The target was a RelE family toxin from a type II toxin-antitoxin system of Maribellus sediminis. Its site combined a stretch of β-strands with a neighbouring helical surface, where hydrophobic side chains lay among many charged ones.

Target sequence: MGKNYKIVFRKSAEKQLLKLPKETARNILKQIQSLSANPVPSRSKKMAGFDNVFRLRFRNYRIVYRIEKDELIIEIIKIGHRQNIYK

The binder was an antibody Fv, which started as: VH: EVQLVESGGGLVQPGGSLRLSCAASGFTSKIQITHWVRQAPGKGLEWVASILEWVSLTSYADSVKGRFTISADTSKNTAYLQMNSLRAEDTAVYYCARQDSGFPGLPFLSMGGPFQYWGQGTLVTVSS VL: DIQMTQSPSSLSASVGDRVTITCRASQSIRSFLAWYQQKPGKAPKLLIYSASTLQSGVPSRFSGSRSGTDFTLTISSLQPEDFATYYCQQLLSIGSTFGQGTKVEIK

Every structure and binding effect described here was computed, and none was measured. Numbering runs sequentially along each chain rather than by an antibody scheme. Binder residues are marked HC or LC for the heavy or light chain, and unmarked residues are the target's.

In the starting model, HC I31, HC W54, HC V55 and HC L57 covered the target's helical surface, while CDR-H3 ran alongside strand residues K6, V8 and F9. The light chain also met K6 and reached across to E71, L72 and I73.

The first candidate, HC W54Y with HC S110T and HC G113R, was predicted to lower affinity sharply. In CDR-H2, HC W54 had rested on the target's L17, L18 and A25. In CDR-H3, HC S110 had hydrogen-bonded to K6, and HC G113 had just grazed that lysine. The variant could not be placed reliably, so a smaller ring on the hydrophobic patch and an arginine near a lysine were only possible causes.

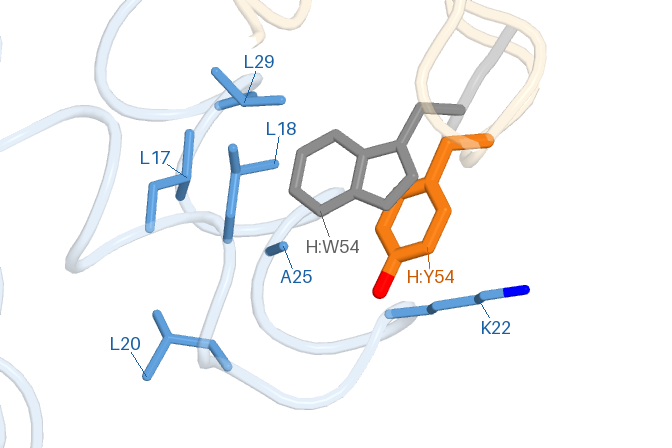
HC W54Y is shown near target L17, L18 and A25, with the old side chain gray, the new one orange and target residues blue. Here and below, any dashes link polar atoms that lie close in one sampled model; the text goes by what most predictions agree on, which may be fewer bonds.

If HC W54M and LC F32Y were made, the binder was expected to bind worse. Methionine replaced the broad indole with a flexible chain, and tyrosine added a hydroxyl to the CDR-L1 ring that had lain against target K6 and I73. No dependable pose emerged to show which change mattered.

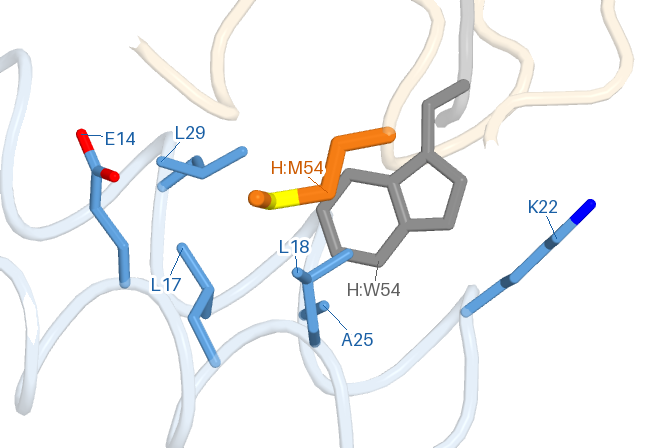
HC W54M is shown with target L17, L18, K22 and A25.

With HC V55N, HC L57Q and HC F108Y in place, predicted engagement of the target was far worse than by the working design. HC V55 and HC L57 had leaned on the helical residues R26 and K30, and HC F108, in CDR-H3, on F9 and E14. Polar amides may have suited the aliphatic stems of arginine and lysine poorly, but the new contacts were too uncertain to confirm it.

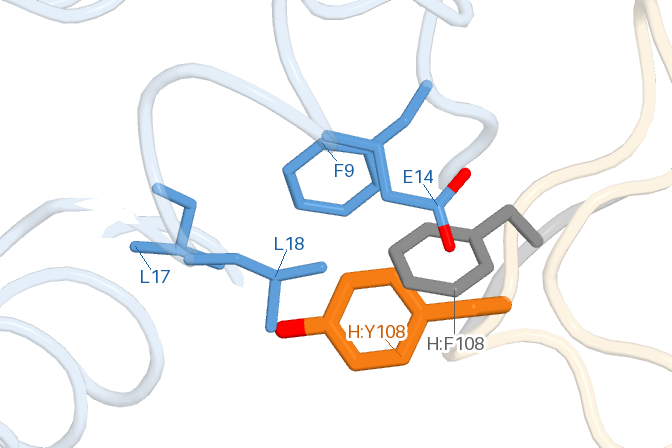
HC F108Y is shown with target F9, E14, L17 and L18.

The combination of HC S56D, HC F108R and LC F32T was predicted to preserve affinity. HC R108 traded the phenyl ring's packing for a salt bridge to E14, while LC T32 kept its contact with K6 and lost I73. HC D56, like the serine before it, hardly reached R26. A gain and a loss may have cancelled, and the starting sequence remained the working design.

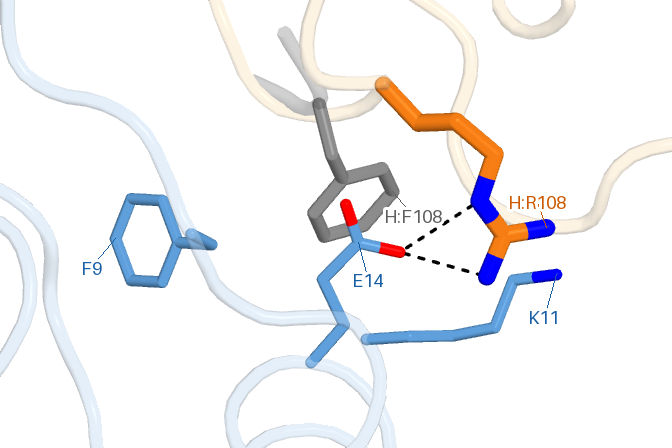
HC F108R is shown with target F9, K11 and E14.

When LC F32L was made alone, the binder was predicted to bind worse. The phenylalanine had spanned target K6 and I73, and the leucine variant gave no trustworthy arrangement. Since leucine is also hydrophobic, side-chain shape probably counted here, with a flat ring fitting better than a branched chain.

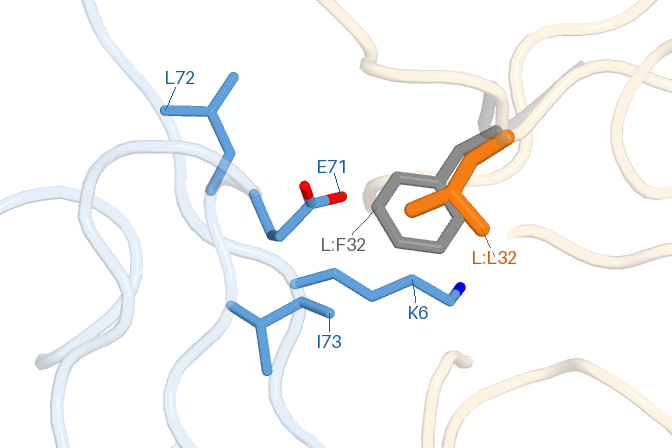
LC F32L is laid onto the earlier design's pose, beside target K6, E71, L72 and I73.

With HC L57R, HC F108Y and LC R30Y, the modelled binding fell far below that of the working design. The mutations put a positive charge where HC L57 had touched K30 and removed the salt bridge between LC R30 and E71. Repulsion or a bulky ring in CDR-L1 could have hurt, but without a reliable complex the three changes could not be told apart.

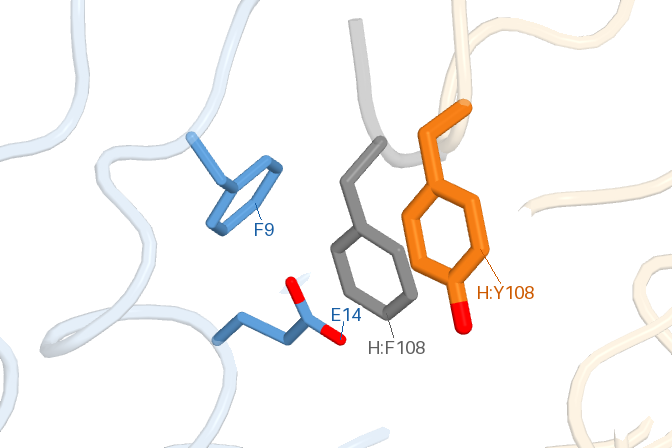
HC F108Y is laid onto the earlier design's pose, near target F9 and E14.

The single mutation LC R30S was predicted to enhance affinity greatly. The CDR-L1 arginine had hydrogen-bonded to the backbone of target D70 and formed a salt bridge with E71. Serine kept the packing against E71 and L72 and hydrogen-bonded to the backbone of E71 instead. The salt bridge was evidently dispensable. Exposed ion pairs often contribute little, and a short side chain may have reached the backbone at less cost in flexibility. This became the working design.

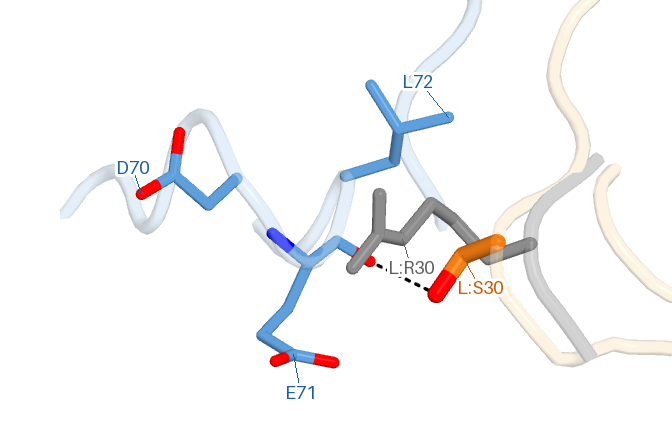
LC R30S is shown with target D70, E71 and L72.

If HC F108Y, HC L109R and LC L91E were added, the binder was expected to bind about equally well. HC R109 made a main-chain hydrogen bond with F9 and a salt bridge with E14, while HC Y108 shifted from E14 to V8, F9 and R10. In CDR-L3, LC E91 kept the backbone hydrogen bond to K6, but LC L92 lost touch with L72. The new polar contacts brought no net gain, and the mutations were not kept.

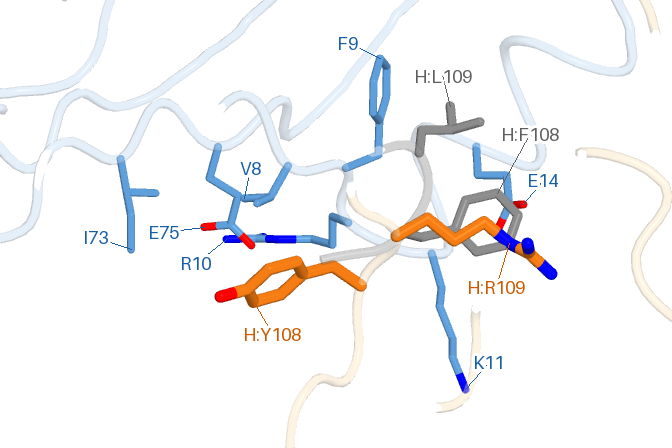
HC L109R and HC F108Y are shown near target V8, F9, R10 and E14, with the old binder laid onto the new pose.

With HC V55M, HC L109I and LC L91I in place, the target was predicted to be held far more weakly than by the working design. HC M55 retained its hold on R26 and extended to A25 and L29, HC I109 added E14 to its contact with F9, and LC I91 still bonded to K6. Nearby, HC F108 gained V8 and HC W54 lost L17. These contacts did not explain so large a drop, though the two β-branched isoleucines might have strained their loops.

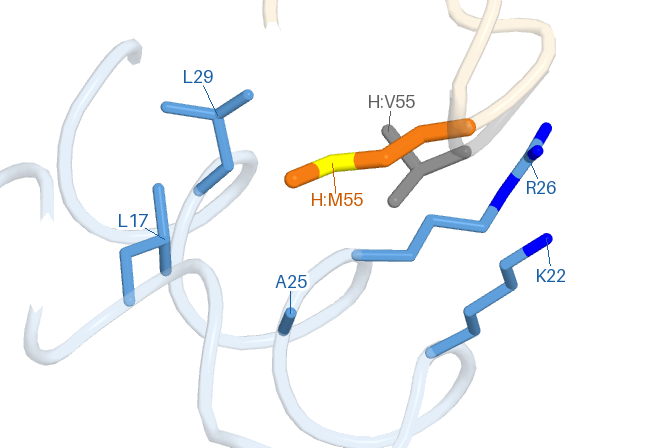
HC V55M is shown with target A25, R26 and L29.

The candidate carrying HC W54I, HC G113S and LC F32Y was computed to be strongly affinity-lowering. In the working design, HC W54 covered L17, L18, K22 and A25, a surface that isoleucine could hardly match. The variant's pose was unresolved, so crowding near target K6 by the added serine side chain or tyrosine hydroxyl was also possible.

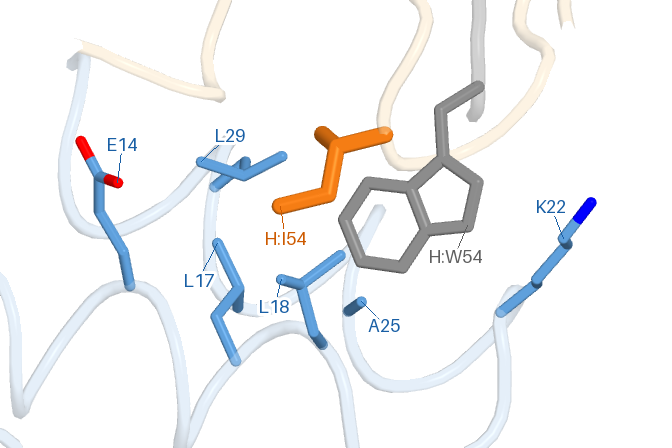
HC W54I is shown with target L17, L18, K22 and A25.

When HC S29H was made, the binder was predicted to bind about as well as before. This CDR-H1 position made no consistent contact with the target as either serine or histidine, which fitted the neutral result. The working design kept its serine.

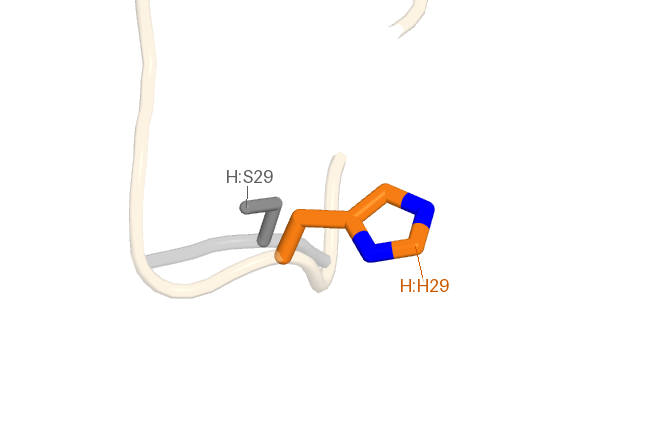
HC S29H is shown with no target residue close enough to be drawn.

With LC L91S in place, predicted engagement roughly matched that of the working design. The position still hydrogen-bonded to target K6 through its backbone, and HC G113 gained a backbone bond to the same lysine. A main-chain contact probably had little need of the leucine side chain. The mutation was not carried forward.

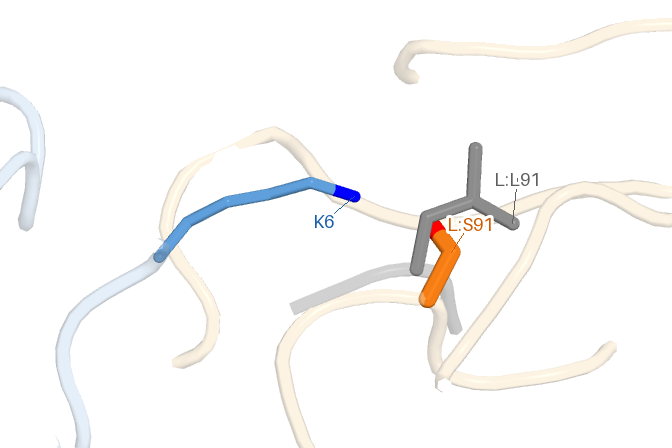
LC L91S is shown beside target K6.

The pair HC F108Y and LC L92I was predicted to enhance affinity. The ring at HC 108 moved from E14 to K11. LC I92 touched the same residues as the leucine had, N4, Y5, K6 and L72, but LC I2 now met N4 and LC Q27 hydrogen-bonded to it. The light chain may have settled better against the target's N-terminal loop, although neither mutation was tested alone. Both entered the working design.

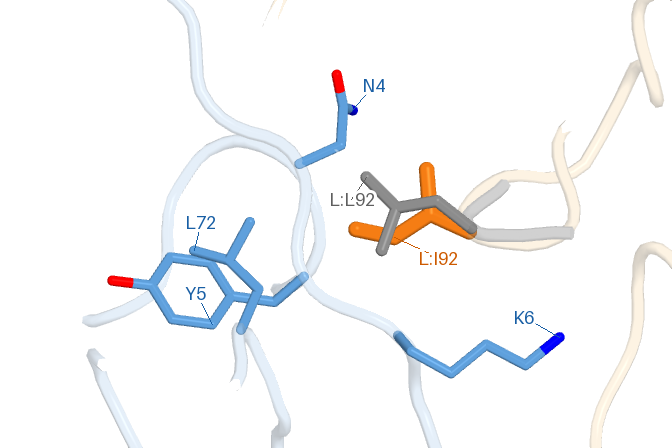
LC L92I is shown with target N4, Y5, K6 and L72.

If HC S29H, HC V55W and HC M111F were made together, the binder was expected to bind better. HC V55 had contacted only R26, whereas HC W55 gave up a backbone hydrogen bond there and spread over L17, L18, K22, A25, R26 and L29. It took over L17 and A25 from HC W54, and HC K30 came to rest on L18.

In CDR-H3, HC F111 kept the backbone bond to K6, added a main-chain bond with I7, and nestled against I7, F9 and Q33. HC L109 gained a main-chain bond with F9, while HC S110 exchanged its hydrogen bond to K6 for contact with V8, so the loop lay along the target much like an extra strand. HC H29 only brushed E14 and had been neutral alone, which pointed to the two aromatic residues without separating them. All three mutations were kept.

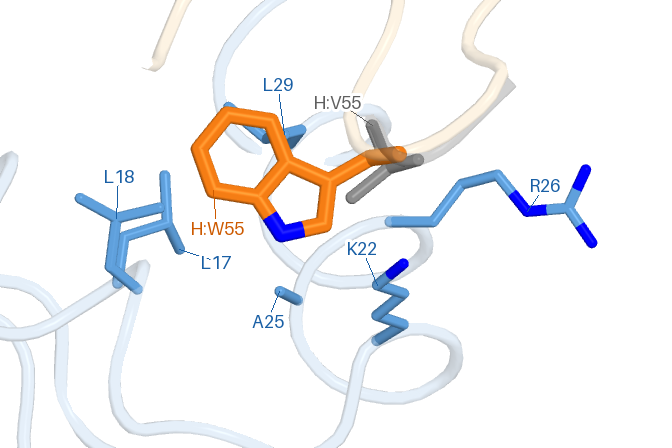
HC V55W is shown with target L17, L18, K22, A25, R26 and L29.

With HC S56D and HC Y108W in place, the target was predicted to be engaged about as well as by the working design. HC D56 again stayed at the fringe of R26 and formed no salt bridge. HC W108 lay against E14 instead of F9, R10 and K11, suggesting that this position had more than one acceptable resting place. Neither mutation was retained.

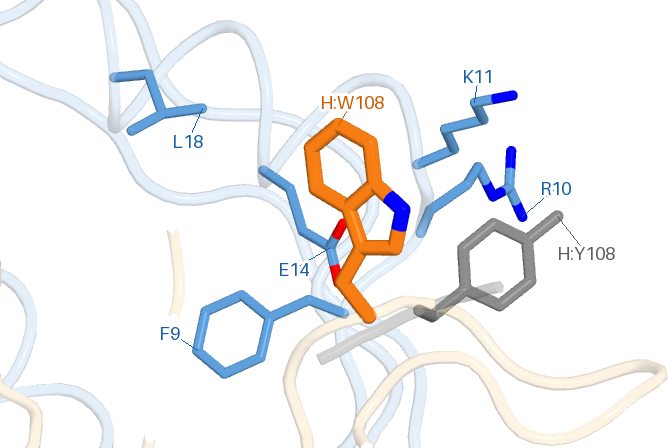
HC Y108W is shown with target F9, R10, K11 and E14.

The mutation HC S110A was predicted to leave affinity about unchanged. Alanine touched target V8 just as serine had, and HC G112 gained a backbone hydrogen bond to K6. The serine no longer bonded to K6 in the working design, so its hydroxyl probably contributed little. The working design stayed as it was.

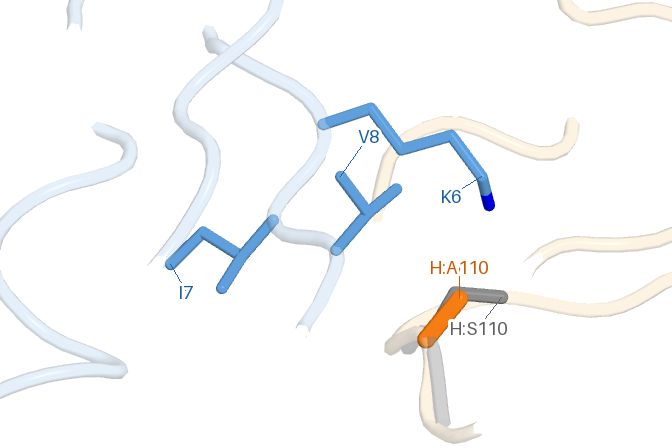
HC S110A is shown with target K6, I7 and V8.

The best design overall carried HC S29H, HC V55W, HC F108Y, HC M111F, LC R30S and LC L92I. It was predicted to bind far better than the start, and its interface was modelled with confidence.

Final sequence: VH: EVQLVESGGGLVQPGGSLRLSCAASGFTHKIQITHWVRQAPGKGLEWVASILEWWSLTSYADSVKGRFTISADTSKNTAYLQMNSLRAEDTAVYYCARQDSGFPGLPYLSFGGPFQYWGQGTLVTVSS VL: DIQMTQSPSSLSASVGDRVTITCRASQSISSFLAWYQQKPGKAPKLLIYSASTLQSGVPSRFSGSRSGTDFTLTISSLQPEDFATYYCQQLISIGSTFGQGTKVEIK

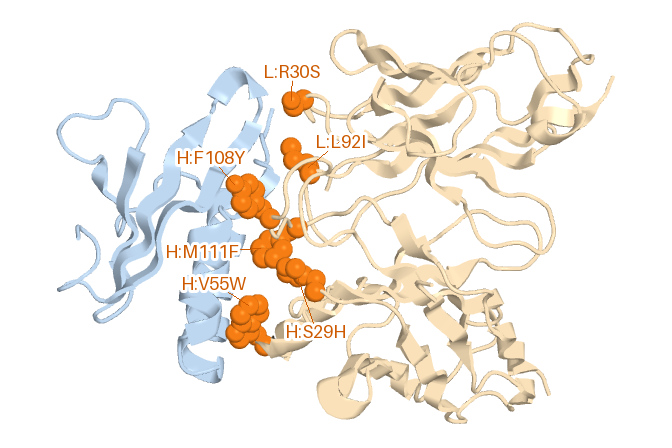
The whole final complex is shown with the target pale blue, the binder pale orange and the side chains that differ from the start as orange spheres.

Taken together, the predictions favored broad aromatic cover of the target's helical patch from L17 to L29, supplied by tryptophans at HC 54 and HC 55, with leucine at HC 57 alongside. Along the strand, they favored main-chain pairing of HC L109 with F9 and HC F111 with I7, with that phenyl ring lying against both residues and Q33. Target K6 was a hub, held by backbone hydrogen bonds from HC 111, HC 113 and LC 91 and flanked by HC F103, LC F32 and LC I92. The clearest single preference was at LC 30, for a small serine that bonded to the backbone of E71.

HC 108 accepted several large side chains, and HC 29, HC 110 and LC 91 each tolerated a single substitution. Candidates that added salt bridges to E14 showed no predicted gain. The predictions argued directly against leucine at LC 32. Less firmly, because the mutations came in groups, they also argued against replacing HC W54, putting polar or charged residues at HC 57, and adding a side chain at HC G113.